Client: The target is a Rieske domain-containing protein from Cytophagales, and the starting binder is an antibody Fv, each chain numbered sequentially from its first residue.
Target: MTRQNFLKTCGATCLGAISLSTLLSSCKSVYYAQMPLLKGNTIEVSRKEFEIVSKKGDVTLRPFVLVEVKGQSFPIYLYRRSDTDYSAVLMKCSHQGNELNAHDGHLTCPAHGSEYDATGKVLEGPAEKSLTAYRVTADPQTIIIHIA
Starting antibody: VH: QVQLQQSDAELVKPGASVKISCKASGYTFTTRTIHWVKQKPEQGLEWIGYIDPDNGFLKYNEKFKGKATLTADKSSSTAYMQLNSLTSEDSAVYFCKMGIRGYWGQGTTLTVSS VL: DIVMTQSQKFMSTSLGNRVSVTCKASQNVQIFVAWFQQKPGQSPKTLIYSASSRASGVPDRFTGSGSGTDFTLTINNVQSEDLAEYFCQQRDELPFTFGGGTKLEIK

Predicted structure:
């Protein structure tokens, strides 16, 4: 999974003739949820998908995870604002439909330079419309993305 | 026409707090983020953070967490930045900036003098 | 944090000349670079976003180019009103960061 996530992120960002060292310094490892569960019009994501456990057993939280499920053309950017407050946005650029690059609290479209915040609001054009956003409900163990 | 009108220059003592305002006009306030930027002579520009006045979402440059507090008031179309525990290092010109298309306020000069 | 380096702090030129202001990023920022102009005593003004897109009202003589780590603002046919300081800013990742600036003087 980690290698696969690395290749997905790096592949989309690293097209073209650049050196390996530039490629590695530019490619950021993004995490794809390993066990998203599609149930009709909802996707369930365990809160554990956000956990990073150190060798000492210390737990830190990822700021976001990407979610892919069957029948979905683009990943969902699931951003953690707090334990009970999440944003979920479709990673499809609202300008011309390209897949976005995901960063901590910042989404970028490499086609024409549109930028979005974690809630899908446009930070910089040429896009003028917000990203598709989904309602999210959460309890201490489970995050539910409502895709319909 | 789009305008961001900032509050007047401030002269304050170390340890005090100040609240700089940025009143927006000529567009729908909630459709754009408001960014804050610090400029010291010979030090260039530093991005402080932004606030989305529609939903309250905000991000800070980690360097300014605890120093700056960003708020927005929809009813008055005004964004605010409060700076706390002022020192001489906080003396600068502070700009507000609309997120899209780069409209900038005129700047607010803050002087922290003992 | 991504460091944006403008190695030329000062540049001097004559009216009608072509000048290039450069900016280097400490990592690949793709096309997510903006350029700003600040005339003496004024607030900054956005010139270029997304490396090469001119902001509204910016004359055609201002052009931006580059991607990845190396970016250039080119001013063709320099005019007297171009006396200003020019800053790049990366917008690929938070925090957004500015270059140190390049002051353009006109002889």
């Amino acid at each position: 999974m980690t290698r696969q996530n690395f290749l997905k992120t790096c592949g989309a960002t690293c097209l073209g003739a650049i050196s390996l060292s530039t490629l590695l310094s530019s490619c950021k490892s993004v995490y794809y949820a390993q066990m998203p569960l599609l149930k009709g019009n909802t996707i369930e994501v365990s809160r554990k998908e956000f956990e990073i456990v150190s060798k000492k057993g210390d737990v830190t939280l990822r700021p976001f995870v990407l979610v892919e499920v069957k029948g979905q053309s683009f990943p969902i950017y699931l951003y953690r604002r707090s334990d009970t407050d999440y944003s979920a946005v479709l990673m499809k650029c609202s300008h011309q439909g390209n897949e976005l690059n995901a960063h901590d609290g910042h989404l970028t479209c490499p086609a024409h330079g549109s930028e979005y915040d974690a809630t899908g609001k446009v930070l910089e054009g040429p896009a003028e419309k917000s990203l598709t956003a989904y309602r999210v409900t959460a309890d201490p163990q489970t995050i539910i993305i409502h895709i319909a | 026409q789009v305008q961001l009108q900032q509050s007047d220059a401030e002269l304050v003592k170390p340890g005090a707090s100040v609240k700089i305002s940025c009143k927006a006009s000529g567009y729908t306030f909630t459709t754009r983020t408001i960014h804050w930027v610090k400029q010291k002579p010979e030090q260039g520009l530093e991005w402080i953070g932004y606030i989305d006045p529609d939903n309250g979402f905000l991000k800070y440059n980690e360097k300014f967490k605890g120093k700056a507090t960003l708020t927005a008031d929809k009813s008055s179309s005004t964004a605010y930045m409060q700076l706390n525990s002022l020192t001489s290092e906080d003396s600068a010109v502070y700009f507000c900036k609309m997120g899209i298309r780069g409209y900038w306020g005129q700047g607010t000069t803050l002087t922290v003098s003992s | 944090d991504i460091v944006m380096t403008q190695s030329q702090k000062f540049m001097s030129t004559s009216l009608g000349n072509r000048v290039s202001v450069t900016c280097k990023a400490s990592q690949n920022v793709q096309i997510f670079v903006a350029w700003f102009q600040q005339k003496p005593g004024q607030s900054p003004k956005t010139l270029i976003y997304s490396a090469s897109s001119r902001a509204s009202g910016v004359p055609d003589r201002f052009t931006g180019s580059g991607s990845g780590t190396d970016f250039t603002l080119t001013i063709n046919n320099v005019q007297s009103e171009d006396l200003a300081e020019y800053f790049c800013q990366q917008r690929d990742e938070l925090p957004f960061t500015f270059g140190g600036g390049t002051k353009l003087e006109i002889k």

Consultant: The verdicts that follow come from computed structures and predicted interface quality, not from affinities anyone has measured.

Client: Take heavy-chain I100K first. Residue 100 sits in CDR-H3. What does the swap do?

Consultant: The predicted effect is positive, and large; the variant becomes the reference. Heavy-chain Ile100 only grazes the target's Val122, Leu123 and Glu124. Lys100 packs against target Val122, and its side chain hydrogen-bonds to the backbone of Gly125 and Ala127 and forms a salt bridge with Glu128. Nearby, heavy-chain Arg32 also pairs with Glu128, and light-chain Tyr49 packs on Gly125. The likely reason is charge: a basic side chain suits an acidic, polar stretch better than a greasy one.

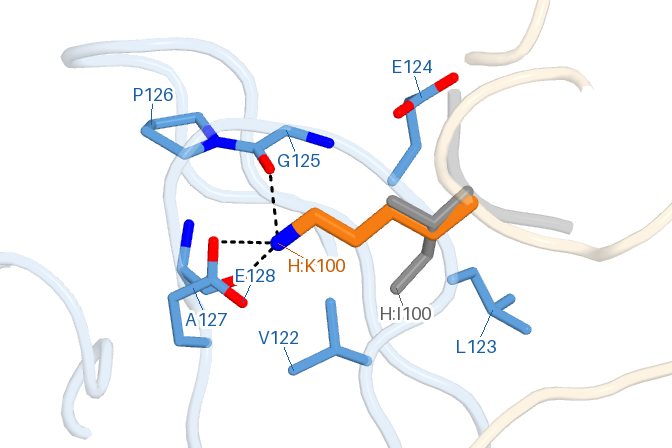
Heavy-chain I100K, old side chain gray and new one orange, with target residues Val122 to Glu128 in blue. Dashes in these pictures mark polar contacts in a single prediction; some don't hold up in repeat predictions, and the text doesn't count them.

Client: Now two swaps together, heavy-chain T31W + light-chain I31W, in CDR-H1 and CDR-L1. Do broad aromatics help there?

Consultant: This variant is much less likely to bind, by the model, so the reference stays. Heavy-chain residue 31 merely brushes the target's Lys121, as Thr or as Trp. Light-chain Ile31 packs on His112 and Gly113 of the target, whereas Trp31 shifts to Pro110. Light-chain Phe32 loses its own packing on Pro110, and heavy-chain Asp54 loses its salt bridge with Lys121. Bulk may be the problem, but the pair can't show which Trp does the harm.

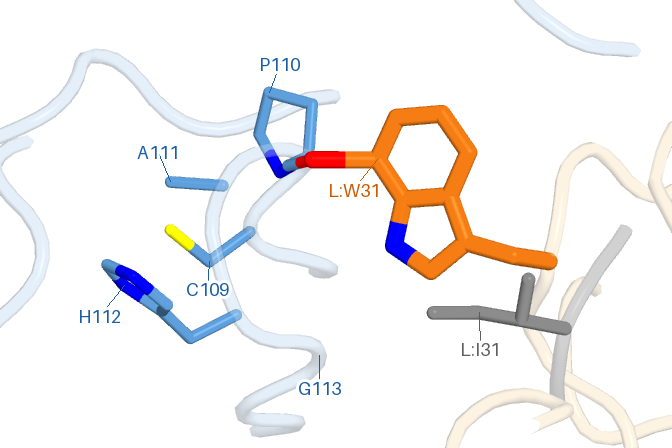
Light-chain I31W beside target residues Cys109 to Gly113.

Client: What about light-chain R91N, in CDR-L3?

Consultant: Predicted affinity falls sharply, and the reference is unchanged. Arg91 packs on the target's Glu115 and forms a salt bridge with it, while its backbone hydrogen-bonds to His106. With Asn91 the model no longer places the antibody with confidence, so there are no new contacts to read. Asn has no charge to offer Glu115, which probably matters here.

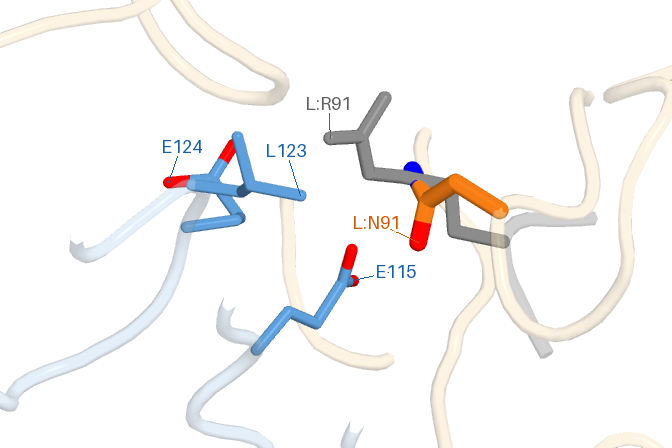
Light-chain R91N laid onto the earlier design's pose, near target residues Glu115, Leu123 and Glu124.

Client: Then keep the positive charge at that position: light-chain R91K.

Consultant: It is still predicted to bind more weakly than the reference, though the drop is less severe than with Asn. Lys91 keeps the backbone hydrogen bond to the target's His106 and the packing on Glu115, but its salt bridge moves to Glu124. Positive charge alone seems insufficient; the pairing with Glu115 appears to be worth keeping, and Arg is what makes it.

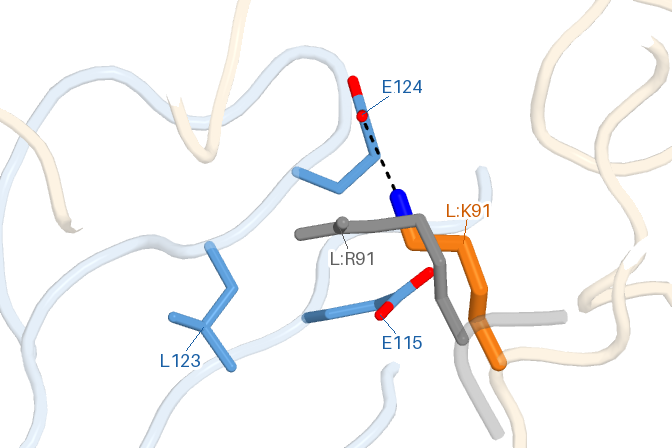
Light-chain R91K with target residues Glu115, Leu123 and Glu124.

Client: Heavy-chain D52E, in CDR-H2, also preserves charge. How does it fare?

Consultant: Badly: the swap is predicted to weaken binding by a large margin, and it is not carried forward. Asp52 packs on the target's Lys121 and forms a salt bridge with it, despite lying close to the like-charged Asp117. For Glu52 the model gives no pose it trusts. Since the charge is the same, the extra length of Glu is the likeliest culprit.

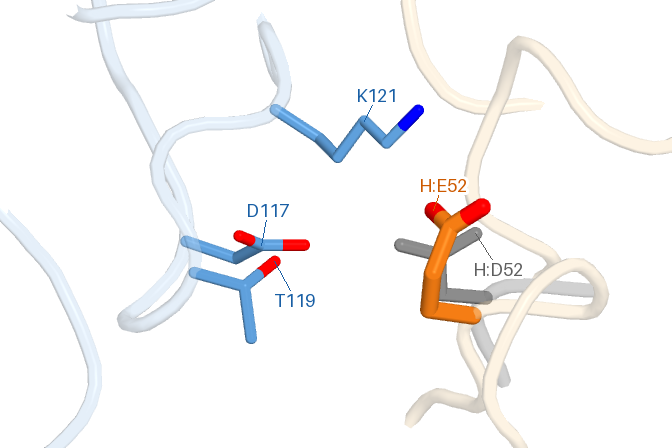
Heavy-chain D52E near target residues Asp117, Thr119 and Lys121.

Client: Next is a pair, heavy-chain K59R + light-chain D92F. The first is in CDR-H2, the second in CDR-L3.

Consultant: Together they are predicted to strengthen binding, clearly enough to give a new reference with both swaps. Heavy-chain Lys59 has a salt bridge with the target's Asp104. Arg59 keeps it, packs on Asp104, and adds hydrogen bonds to Tyr79 and to the backbone of Asp104. Light-chain Asp92 offers a backbone hydrogen bond to His103; Phe92 packs on that histidine instead, while neighboring Glu93 stops doing so. Arg's larger, multiply bonding head group may help, but the gain can't be divided between the two.

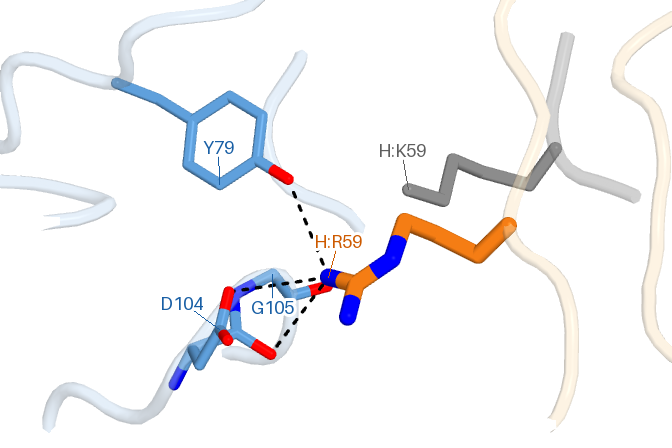
Heavy-chain K59R with target residues Tyr79, Asp104 and Gly105.

Client: Light-chain F32Y, in CDR-L1, adds just a hydroxyl. Does the model notice?

Consultant: Yes, the predicted effect is strongly negative, and Phe32 stays in the reference. Phe32 packs on the target's Thr108, Cys109, Pro110, Gly113 and Glu115. Tyr32 hydrogen-bonds through its side chain to the backbone of Cys109, but no longer packs on Cys109 or Pro110, and light-chain Ile31 loses His112. It may be that this spot favors a purely nonpolar ring, and that one hydrogen bond does not repay the lost packing.

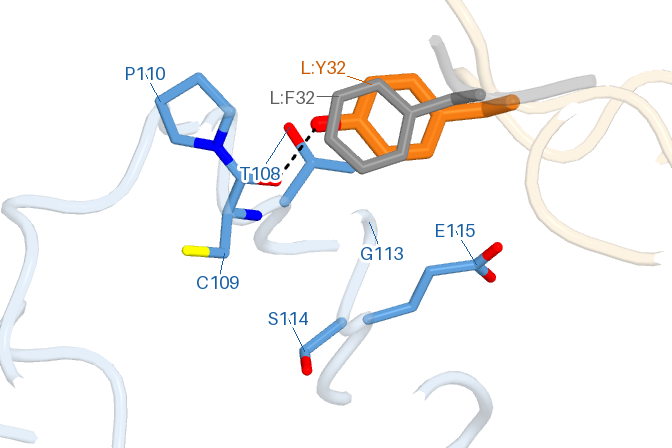
Light-chain F32Y among target residues Thr108, Cys109, Pro110, Gly113, Ser114 and Glu115.

Client: Back to CDR-H2, with heavy-chain F57N.

Consultant: By the model, this variant is less likely to bind than the reference, which stands. Phe57 spreads over the target's Tyr79, Arg81, Asp117, Ala118 and Thr119; Asn57 makes only slight contact with Arg81 and Thr119. Around it, heavy-chain Tyr50 loses its packing on Asp117, Asn55 its hydrogen bond to Thr119, and Arg59 its packing on Asp104. A new hydrogen bond from light-chain Gln30 to Asn101 does not make up the difference. A small polar side chain probably covers too little of this surface.

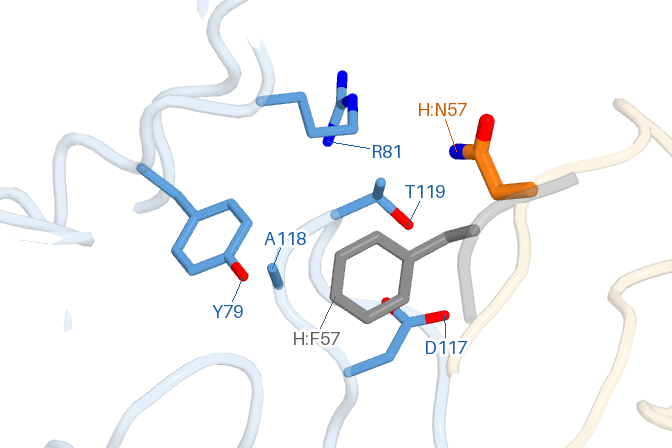
Heavy-chain F57N facing target residues Tyr79, Arg81, Asp117, Ala118 and Thr119.

Client: And heavy-chain F57Q + light-chain R91L, changing two positions already discussed?

Consultant: Predicted affinity drops steeply, and neither swap is kept. The reference has Phe57 packed across that same five-residue patch and Arg91 paired with the target's Glu115. In the variant, the model settles on no reliable placement, so the new contacts are unknown. Losing an aromatic ring and a positive charge at once fits the earlier results at both positions, but the blame can't be apportioned.

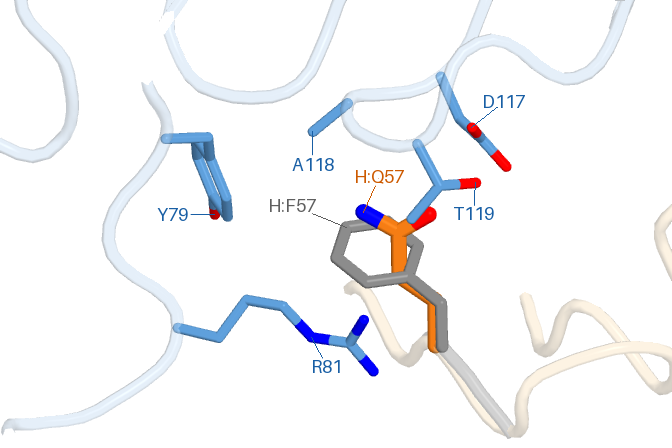
Heavy-chain F57Q laid onto the earlier design's pose, with target residues Tyr79, Arg81, Asp117, Ala118 and Thr119.

Client: Light-chain L94M, in CDR-L3, trades one nonpolar side chain for another.

Consultant: It is predicted to bind more weakly, so Leu94 remains. Both side chains pack on the target's His106, and the changes lie elsewhere. Heavy-chain Arg59 loses its hydrogen bond to Tyr79 and its packing on Asp104, and light-chain Ile31 loses His112. In return, heavy-chain Tyr50 hydrogen-bonds to Asp117, and light-chain Phe92 gains a backbone hydrogen bond to His106. This mixed picture doesn't explain the result.

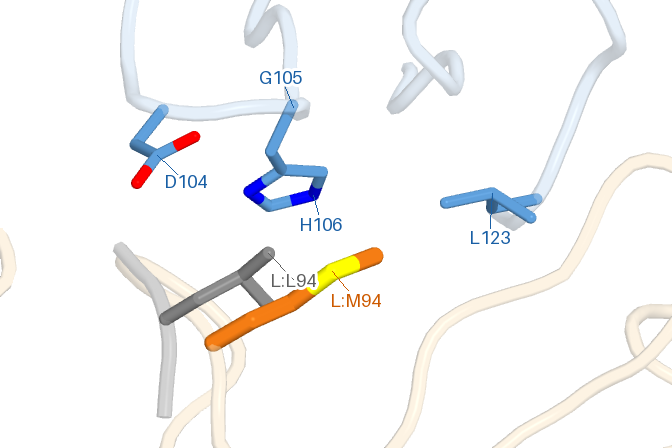
Light-chain L94M near target residues Asp104, Gly105, His106 and Leu123.

Client: Would a charge help in CDR-H2, as heavy-chain N55D?

Consultant: Not according to the prediction: the effect is negative, and the reference keeps Asn55. Asn55 hydrogen-bonds to the target's Thr119. Asp55 gives that up for a salt bridge with Arg81, and light-chain Ile31 loses its packing on His112. The new charge pair looks attractive on paper, so the contacts alone don't settle why the variant falls short.

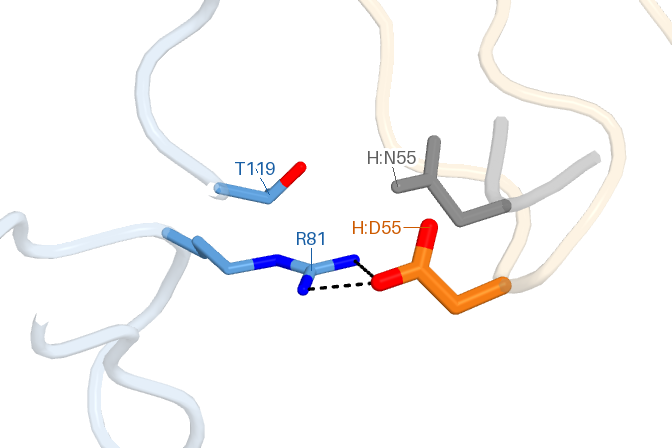
Heavy-chain N55D with target residues Arg81 and Thr119.

Client: Light-chain S50Q puts a longer polar side chain in CDR-L2.

Consultant: Predicted affinity falls, and Ser50 stays. The Ser50 side chain hydrogen-bonds to the backbone of the target's Gly113. Gln50 does the same, also reaches the backbone of Gly125, and packs on Gly113. Yet heavy-chain Lys100 loses its hydrogen bond to the backbone of Gly125, light-chain Tyr49 its packing there, and heavy-chain Asn55 its bond to Thr119. Light-chain gains at Asn101 and His103 don't offset this. The larger Gln may be competing with neighbors that already use Gly125.

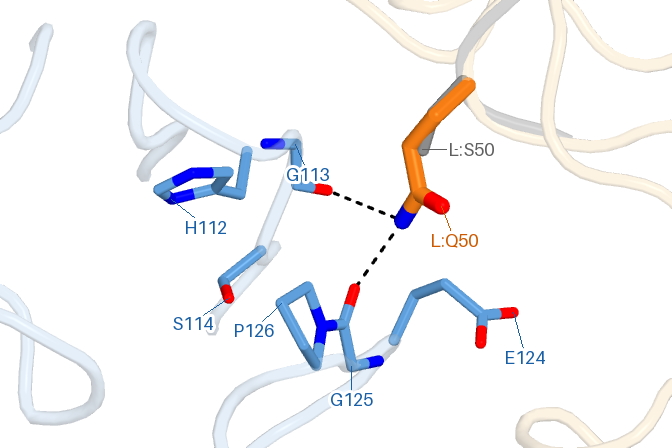
Light-chain S50Q, with the old binder laid onto the new pose, near target residues His112, Gly113, Ser114, Glu124, Gly125 and Pro126.

Client: Consider heavy-chain F57Y + R101N, one swap in CDR-H2 and one in CDR-H3.

Consultant: The predicted effect is neutral, so the reference carries on without them. Tyr57 packs on the same five target residues as Phe57. Arg101 has a salt bridge with the target's Glu128, while Asn101 just skims Glu124. An aromatic ring at 57 may be what counts, with or without the hydroxyl, though a small gain and a small loss could be canceling out.

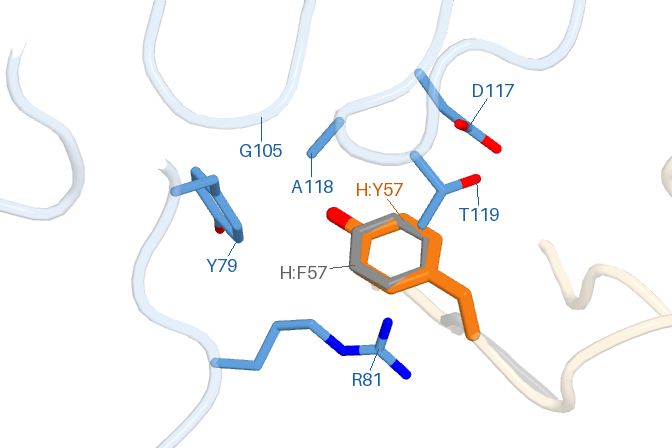
Heavy-chain F57Y with target residues Tyr79, Arg81, Gly105, Asp117, Ala118 and Thr119.

Client: Heavy-chain R32Y, in CDR-H1, removes a positive charge facing acidic Glu128.

Consultant: Even so, this variant is predicted to bind more tightly, and it becomes the reference. In the previous reference Arg32 has only a loose contact with the target's Glu128, no longer a salt bridge, so little is given up. Tyr32 lightly touches Lys121 and Glu128. Nearby, heavy-chain Thr31 gains a backbone hydrogen bond to Lys121, and Lys100 packs on Glu124. Those are modest changes, and they explain the improvement only in part.

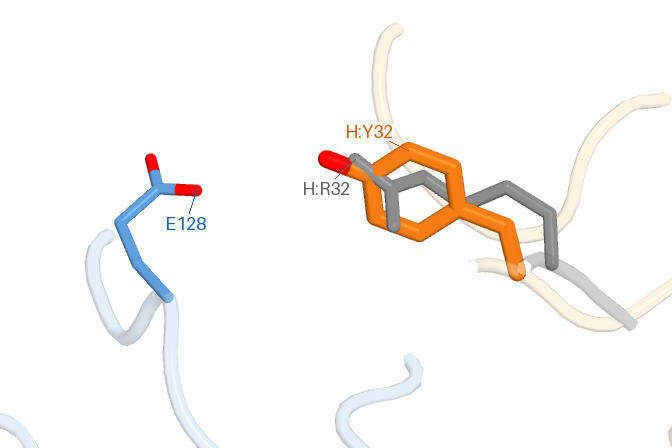
Heavy-chain R32Y beside target residue Glu128.

Client: Does CDR-H3 still need its lysine? Try heavy-chain K100S.

Consultant: It seems to: the swap is predicted to weaken binding, and Lys100 stays. Its side chain packs on the target's Glu124, hydrogen-bonds to the backbone of Gly125 and Ala127, and pairs with Glu128. Ser100 has only faint contact with Leu123, Glu124 and Gly125. Heavy-chain Arg101 also loses its salt bridge with Glu128, Asn55 its bond to Thr119, and light-chain Tyr49 its packing on Gly125. Ser is probably too short, and it lacks the charge.

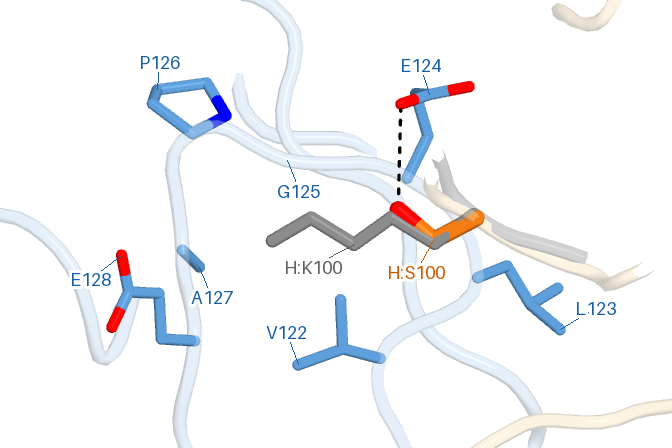
Heavy-chain K100S along target residues Val122 to Glu128.

Client: And heavy-chain T31S, in CDR-H1?

Consultant: The model sees essentially no difference, so Thr31 is retained. Thr31 and Ser31 make the same backbone hydrogen bond to the target's Lys121. Because the backbone supplies that contact, exchanging one small hydroxyl side chain for another plausibly matters little.

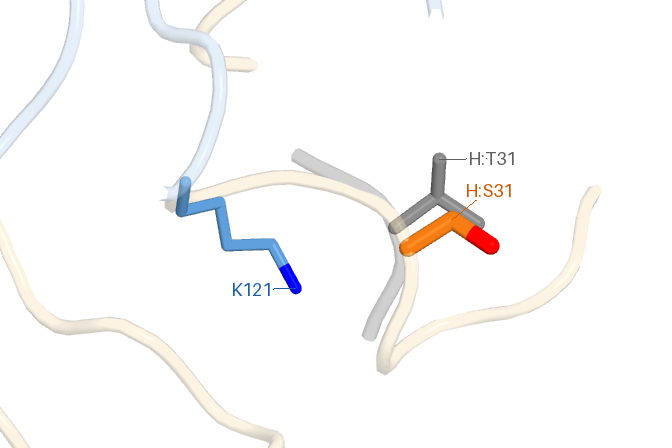
Heavy-chain T31S at target residue Lys121.

Client: Which design comes out on top overall?

Consultant: The reference as it now stands, carrying heavy-chain I100K, K59R and R32Y plus light-chain D92F. It is predicted to bind far more tightly than the starting antibody.
Best design: VH: QVQLQQSDAELVKPGASVKISCKASGYTFTTYTIHWVKQKPEQGLEWIGYIDPDNGFLRYNEKFKGKATLTADKSSSTAYMQLNSLTSEDSAVYFCKMGKRGYWGQGTTLTVSS VL: DIVMTQSQKFMSTSLGNRVSVTCKASQNVQIFVAWFQQKPGQSPKTLIYSASSRASGVPDRFTGSGSGTDFTLTINNVQSEDLAEYFCQQRFELPFTFGGGTKLEIK

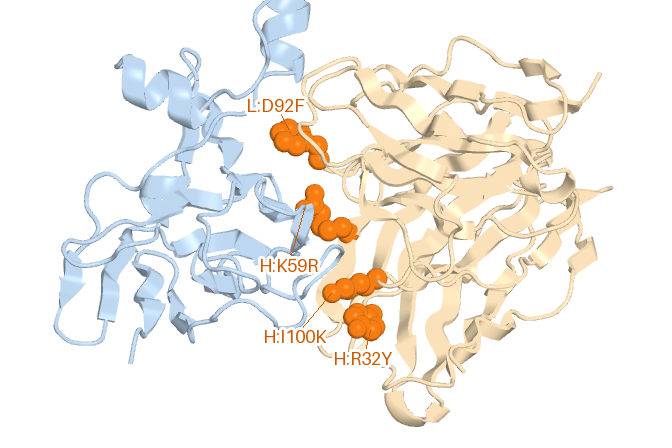
The whole final complex, target pale blue and binder pale orange, with the side chains that differ from the start as orange spheres.

Client: So what does this target want from a binder?

Consultant: The predictions favor matching charge precisely and keeping nonpolar rings where they already pack. On the heavy chain, position 100 wants a lysine for the target's 124 to 128 stretch; both Ile and Ser do worse. Position 52 wants Asp for Lys121, and the longer Glu is strongly disfavored. Position 57 wants an aromatic: Asn does worse, Gln fails alongside another swap, and Tyr looks tolerable, though it was only seen with R101N. Asn is preferred to Asp at 55, and Tyr to Arg at 32, while 31 accepts Ser or Thr.

On the light chain, position 91 wants Arg to hold Glu115; Lys is a poorer substitute and Asn a much worse one. Position 32 wants Phe, not Tyr, against Cys109 and Pro110. Leu is favored over Met at 94, and compact Ser over Gln at 50.

Some lessons stay tentative. Heavy-chain Arg59 and light-chain Phe92 help as a pair, contacting Asp104 and His103, but their shares are unknown. The double Trp swap warns against bulk at the two positions 31 without saying which one is at fault. The broader caution is that a new hydrogen bond or salt bridge is not enough to favor a swap: several variants gain one and are still predicted to bind more weakly, often as contacts nearby are lost.